The target is a superoxide dismutase from Pseudomonadota, possibly a single domain of it: MKLLCLDVPQPGARLEKYAPHIRDEVRHAWKLYKSGAMRDIYFRQDRPGVSIIAEFASVEEAREALAQFPLAKVGLIDWEIIPLGPFVNWEILFAPAETGRVGGA

The starting binder is a nanobody: EVQLLESGGGLVQPGGSLRLSCAASGRPLSMFAMAWFRQAPGKERELVSEITVSGKIKYADSVKGRFTISRDNSKNTLYLQMNSLKPEDTAVYYCNADYLYGPDMAEYWGQGTLVTVSS

The predicted pose of the binder on its target:
């Protein structure tokens, strides 16, 4: 299933606590990218943070995998995980049109 | 260049109230984890309150229920409302901003504003 994953900085997320983990944080993101579990990663532009488009079998599997990020292991971030499905309303454009009424008014 | 300027300190009687302000310039305040620290004479600087970029708030136990941190992104200003002030709240109060993102990770500090709580 496809998931939108957003980091949630926790109390105590200070520069001195983040800095020692940043290289390993990026290395772990690279590992997930190479495995295909992370399809895309973006920096948010509304506030500091990342948006990850991921593919996992379940929300629980995603939570377990994301918990392995160094910042998550030390409690400086949590993850908000939003399962995504297809935009089913596209089907409206391809449903058979109702046959029109003959004659106006 | 990010600059932080505190104001609102002064002399107040026990039980009184003050509101500290920290005006930020150079970058939007929403881009930072913001905090208030304080340092009393002869003591180490301590965290008073913080608000993360995700909006999570923390208070030191000694100020819970008396102090309130808030921010106004439209004015690019961080606030600390201090009520029921006690002599042990006497300290220089510092505004702090941490940018925790990308190659530009940095911390910024204001010059401080003195709060004195005395009879």
């Amino acid at each position: 299933m496809k998931l939108l994953c957003l980091d949630v900085p926790q109390p105590g997320a200070r520069l001195e606590k983040y800095a020692p983990h940043i290289r390993d944080e990026v290395r772990h993101a690279w590992k997930l990218y190479k495995s295909g579990a992370m399809r895309d990663i973006y920096f948010r532009q509304d506030r500091p943070g990342v948006s990850i488009i991921a593919e996992f079998a379940s929300v629980e599997e995603a939570r377990e995998a994301l918990a392995q990020f160094p910042l998550a292991k030390v409690g400086l971030i949590d993850w908000e995980i939003i399962p995504l499905g297809p935009f089913v309303n596209w089907e409206i454009l391809f449903a058979p049109a109702e046959t029109g009424r003959v004659g106006g008014a | 260049e990010v600059q932080l300027l505190e104001s609102g300190g002064g002399l107040v009687q026990p039980g009184g109230s003050l509101r500290l302000s920290c005006a930020a310039s150079g970058r939007p305040l929403s881009m930072f984890a913001m905090a208030w620290f304080r340092q009393a004479p002869g003591k180490e600087r301590e965290l008073v309150s913080e608000i993360t970029v995700s909006g999570k708030i923390k208070y030191a136990d000694s100020v819970k229920g008396r102090f309130t941190i808030s921010r106004d992104n439209s004015k690019n200003t961080l606030y600390l409302q201090m009520n029921s002030l006690k002599p042990e709240d006497t300290a220089v109060y510092y505004c702090n901003a941490d940018y925790l993102y990308g190659p530009d990770m940095a911390e910024y500090w204001g010059q401080g504003t003195l709060v004195t709580v005395s009879s």

The site comprises target residues D7 to I22, which run from a strand through a loop into a helix, and a neighboring patch from F43 to V50. The binder's CDR2 lies mainly along target P9 to G12, while CDR3 covers target R14, the helix and the patch. Numbering is sequential along each chain and follows no antibody scheme. All structures and binding effects, however plausible, are computed rather than measured.

The first variant brings V53D and D98W into the starting design, which is the initial baseline. V53 rests against target P9, R47 and P48, while D98 forms a salt bridge with target R14 and a hydrogen bond to the L15 backbone. Predicted affinity is much lower. No reliable binding pose emerges, so a misplaced charge at 53 and crowding at 98 are only possibilities.

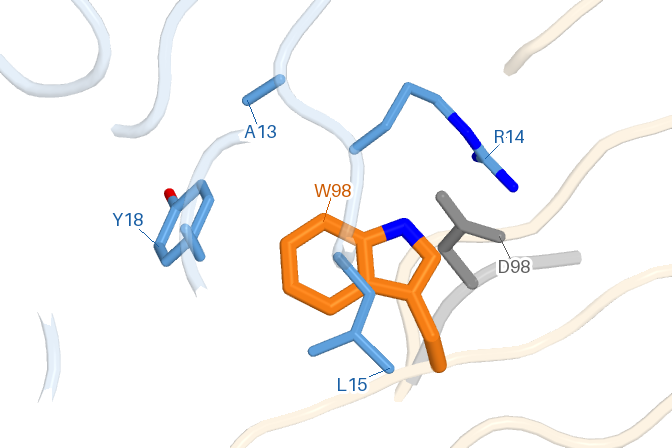
D98W beside target A13, R14, L15 and Y18, with the old side chain gray, the new one orange and target residues blue. Only one of the repeated predictions is pictured each time, with dashes for its possible hydrogen bonds; the discussion ignores those that don't recur across predictions.

The next pair is K56L and D98N, replacing a lysine that touches target Q10 and P11 and the aspartate that engages target R14 and L15. This variant is predicted to bind much better and becomes the baseline. L56 keeps both neighbors, and N98 retains the backbone hydrogen bond but gives up the salt bridge. Target R14 gains contact with binder F37 and loses its bond to binder N96. Leucine may suit the proline surface, and asparagine may let the arginine resettle, but the effects cannot be separated.

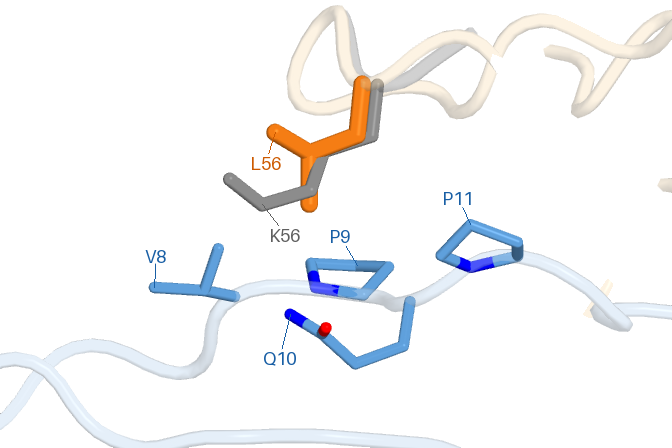
K56L beside target V8, P9, Q10 and P11.

L100Y and Y101F alter CDR3, where L100 sits against target A13, R14, L15 and Y18, and Y101 touches target F43, P48 and G49 while hydrogen bonding to D7. The change is computed to be strongly unfavorable. Y100 loses target R14, and F101, lacking a hydroxyl, loses the bond to target D7. Extra bulk at 100, the missing bond or both could be responsible.

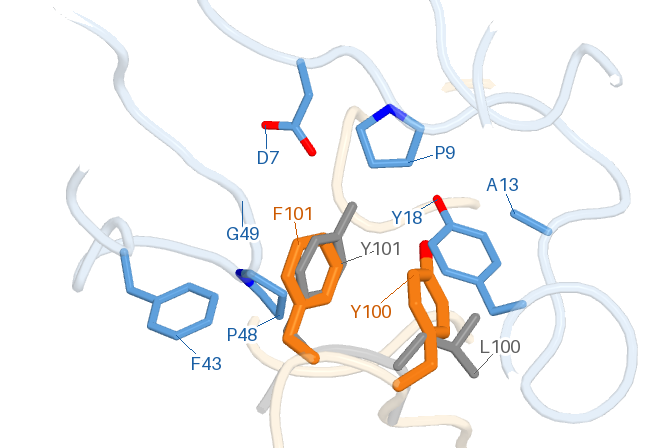
Y101F and L100Y among target D7, A13, Y18, F43 and P48.

Y101R replaces the same tyrosine, alongside E107K at a glutamate that forms a salt bridge with target R14 and touches L15. The variant is predicted to bind much worse, and it cannot be placed on the target with confidence. Plausibly, arginine suits the largely nonpolar patch poorly and lysine repels target R14.

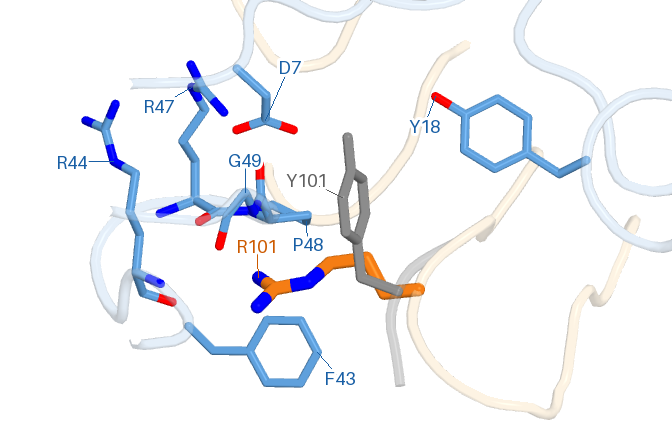
Y101R laid onto the baseline pose, near target D7, F43, R47 and P48.

K58I and E107Y change a lysine lying against target P11 and, again, the partner of target R14. Predicted affinity falls sharply. Both new residues keep their neighbors, but the salt bridge is gone, and binder N98 loses its hold on target R14 and L15. The acid at 107 may help organize this region, although a cost from I58 is also possible.

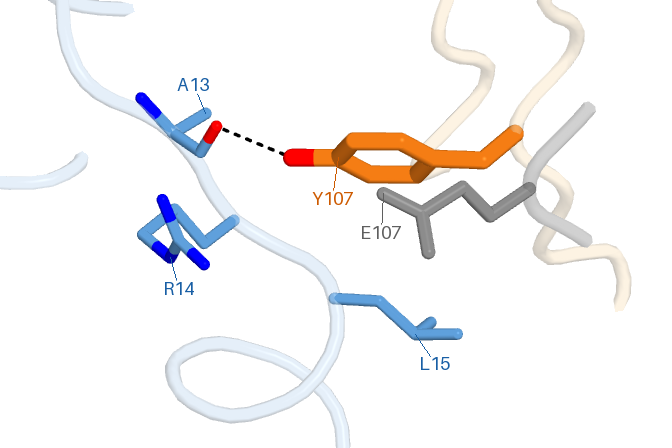
E107Y beside target A13, R14 and L15.

E50D and S54G shorten two CDR2 residues. E50 touches target P11 and hydrogen bonds to the G12 backbone, while S54 bonds to the backbone of target P9. Predicted affinity is higher, and both mutations join the baseline. D50 preserves the glutamate's contacts, G54 only grazes target R47, and binder L56 loses target Q10. Binder Y101, however, settles against target D7 and V50, so a more flexible CDR2 may allow CDR3 to seat more closely.

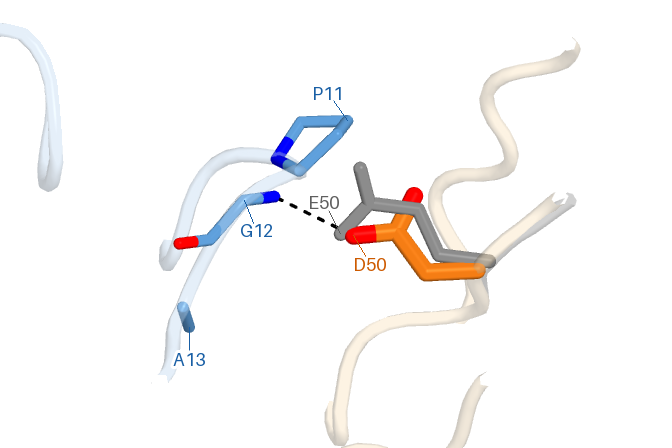
E50D beside target P11, G12 and A13.

With L100I and Y101I, isoleucine replaces the leucine beside target A13 to L15 and Y18, and the tyrosine that now spans target D7, P9, F43 and P48 to V50. The pair is computed to be highly unfavorable. I100 loses target R14, and I101 loses target D7, P9 and V50. Isoleucine probably lacks the reach for 101, and its branching near the backbone may fit poorly at 100.

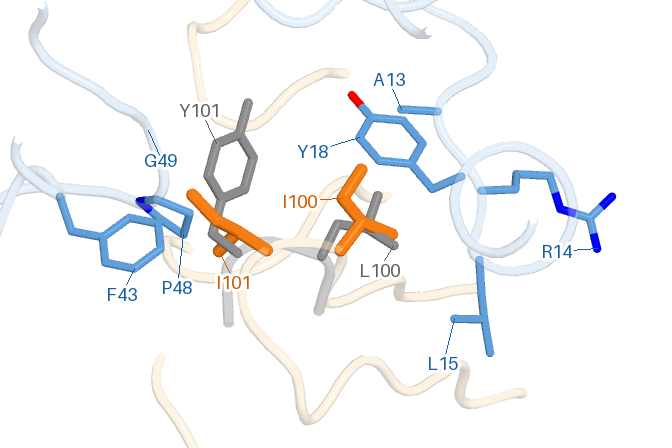
Y101I and L100I among target R14, L15, Y18, F43 and P48.

L56K restores lysine where leucine touches target P11, and G102S adds a side chain where glycine only brushes target F43. This variant is predicted to bind worse. K56 reaches target V8, Q10 and P11, and S102 remains marginal, but binder Y101 loses its hydrogen bond to target D7. Serine may disturb the adjacent tyrosine, or position 56 may prefer a nonpolar residue despite the lysine's wider reach.

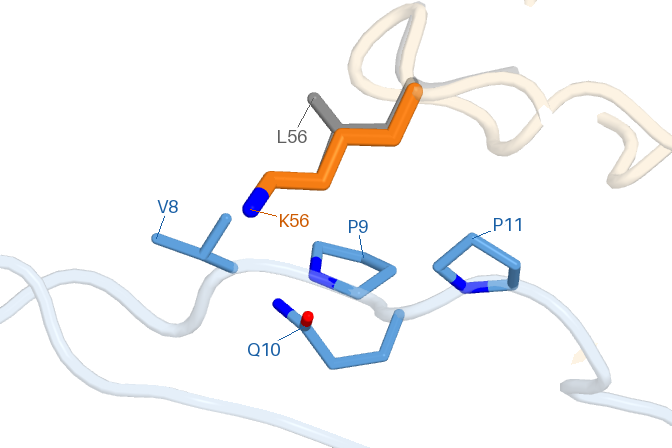
L56K beside target V8, P9, Q10 and P11.

A106I and E107M replace an alanine at the fringe of target L15 and the glutamate paired with target R14. A much lower affinity is predicted, with no dependable pose. Methionine cannot form the salt bridge, which offers a likely explanation, though the larger residue at 106 could also interfere.

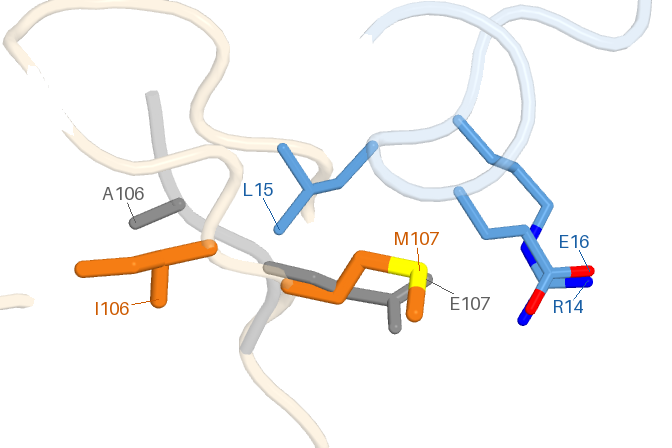
E107M and A106I laid onto the baseline pose, near target R14, L15 and E16.

S30G changes a CDR1 serine that scarcely meets target P48, while L100F enlarges the leucine next to target L15 and Y18. Binding is predicted to be much worse. F100 keeps all of the leucine's partners, but binder Y101 sits less closely against target D7 and V50. The ring may displace its neighbor, or glycine may loosen CDR1.

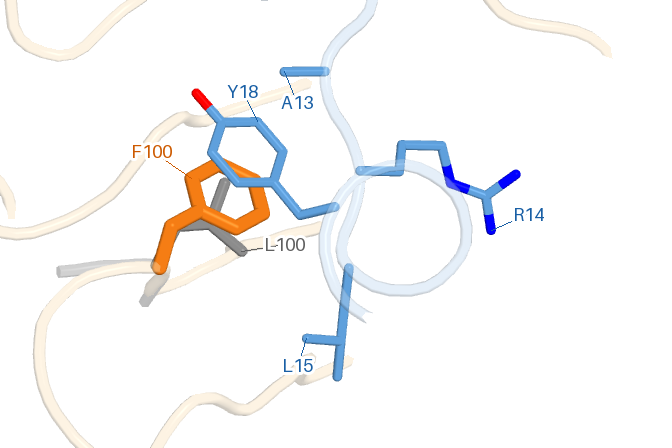
L100F among target A13, R14, L15 and Y18.

V53T and A106T introduce threonines where valine contacts target P9 and P48 and alanine skims target L15. The combination is computed to be unfavorable. T53 retains only target P48, T106 stays peripheral, and binder Y101 loses target V50. Threonine resembles valine in shape, so its hydroxyl may be a poor match for the two prolines.

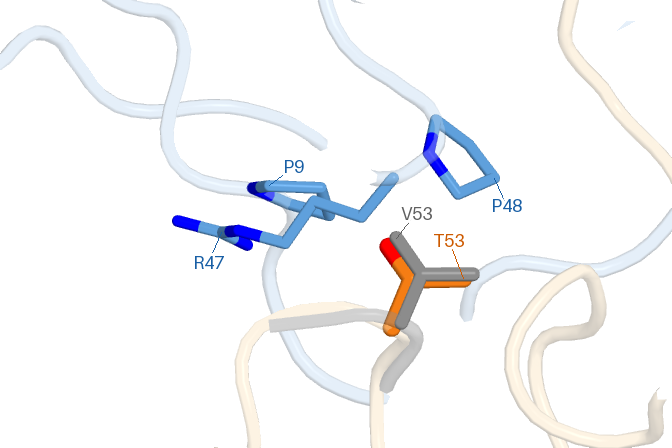
V53T beside target P9, R47 and P48.

N96E, at a position now without a steady target partner, accompanies Y101W at the tyrosine bonded to target D7. Predicted affinity is lower. E96 gains a salt bridge with target R14, whereas W101 keeps target F43 and P48 to V50 but loses D7 and P9. The new ion pair apparently fails to make up for the tyrosine's interactions.

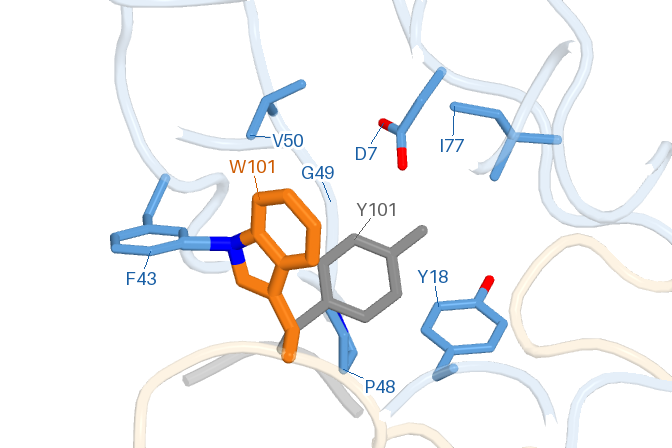
Y101W among target D7, F43, P48, G49 and V50.

S30E places an acid at the edge of target P48, and E107D shortens the acid that reaches target R14. The variant is predicted to bind far worse. E30 remains marginal, while D107 touches target L15 but forms no salt bridge. Binder N98 leaves target R14 and shifts its backbone bond from target L15 to A13. This suggests that length matters as well as charge at 107, though E30 may contribute.

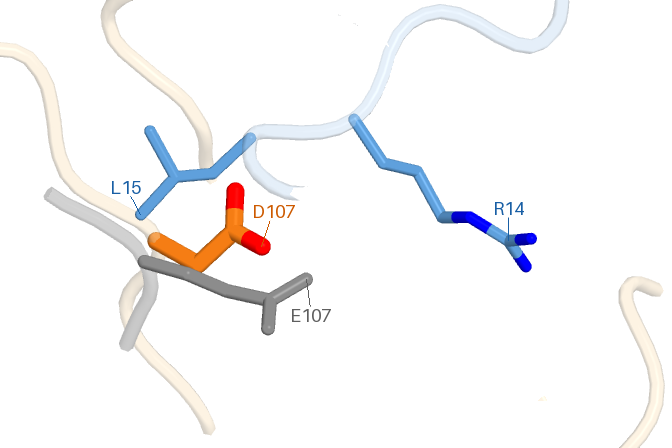
E107D beside target R14 and L15.

T52I and N98A remove two polar groups: T52 lies along target P9 to P11, and N98 touches target R14 and bonds to the L15 backbone. The computed effect is strongly unfavorable, and no pose is reliable. Alanine cannot supply a side-chain hydrogen bond, and isoleucine may crowd the target loop.

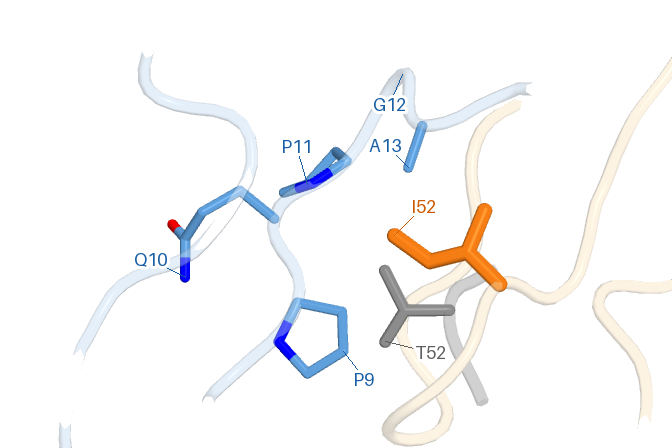
T52I beside target P9, Q10, P11, G12 and A13.

S30D and L100I revisit the serine just within reach of target P48 and the leucine against target A13 to L15 and Y18. Predicted affinity drops substantially. D30 makes little contact, I100 again loses target R14, and binder Y101 loosens against target D7 and V50. As with phenylalanine, an altered shape at 100 may unsettle the tyrosine, but both variants also change position 30.

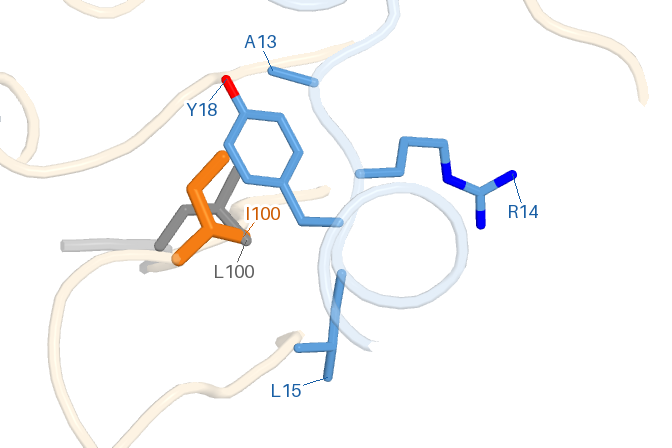
L100I among target A13, R14, L15 and Y18.

M31L changes a methionine in glancing contact with target P48, and D50E restores the longer acid beside target P11 and G12. Predicted affinity is essentially unchanged, and the baseline stands. Both residues behave like their predecessors, although binder L56 loses target P11. Either acid seems able to bond to the backbone of target G12.

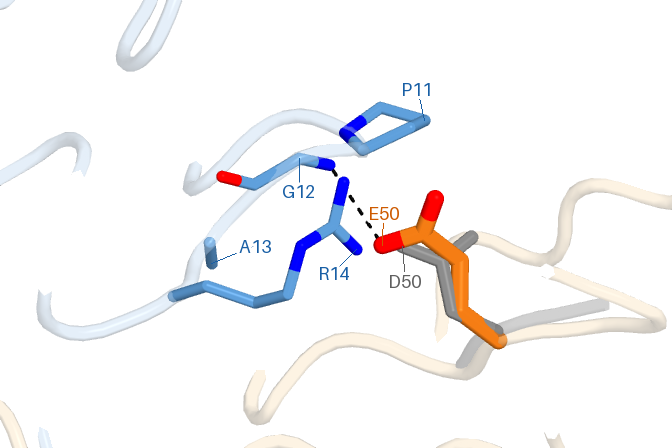
D50E beside target P11, G12, A13 and R14.

The best design overall carries E50D, S54G, K56L and D98N, has a confidently modelled interface, and is predicted to bind much better than the start: EVQLLESGGGLVQPGGSLRLSCAASGRPLSMFAMAWFRQAPGKERELVSDITVGGLIKYADSVKGRFTISRDNSKNTLYLQMNSLKPEDTAVYYCNANYLYGPDMAEYWGQGTLVTVSS

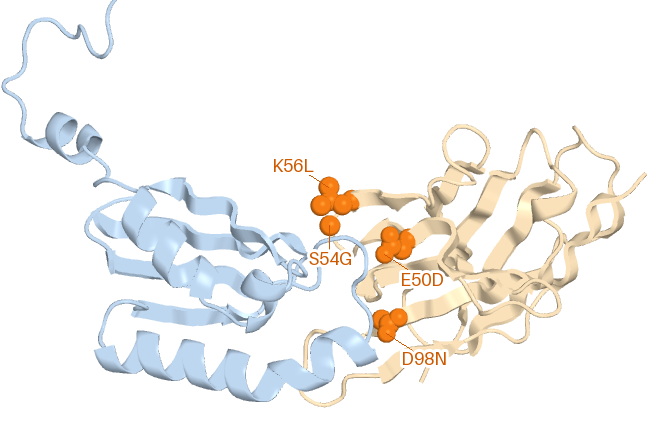
The final complex, with the target pale blue, the binder pale orange and side chains that differ from the start as orange spheres.

Because mutations come in pairs, preferences at single positions remain inferences. In CDR3, the predictions favor leucine at 100 against target L15 and Y18, and tyrosine at 101, whose ring covers the patch around target F43 while its hydroxyl reaches D7. They favor a neutral amide at 98 for the backbone of target L15, and glutamate at 107, long enough to pair with target R14. Binder M105 covers the target helix and F37 meets target R14, though neither is varied.

In CDR2, the favored arrangement is an acid at 50 for the backbone of target G12, glycine at 54, and T52, V53, L56 and K58 presenting nonpolar surface to the target's prolines. The predictions argue against polar residues at 53, aromatic rings or isoleucine at 100, and replacing Y101 or E107, even with close chemical relatives.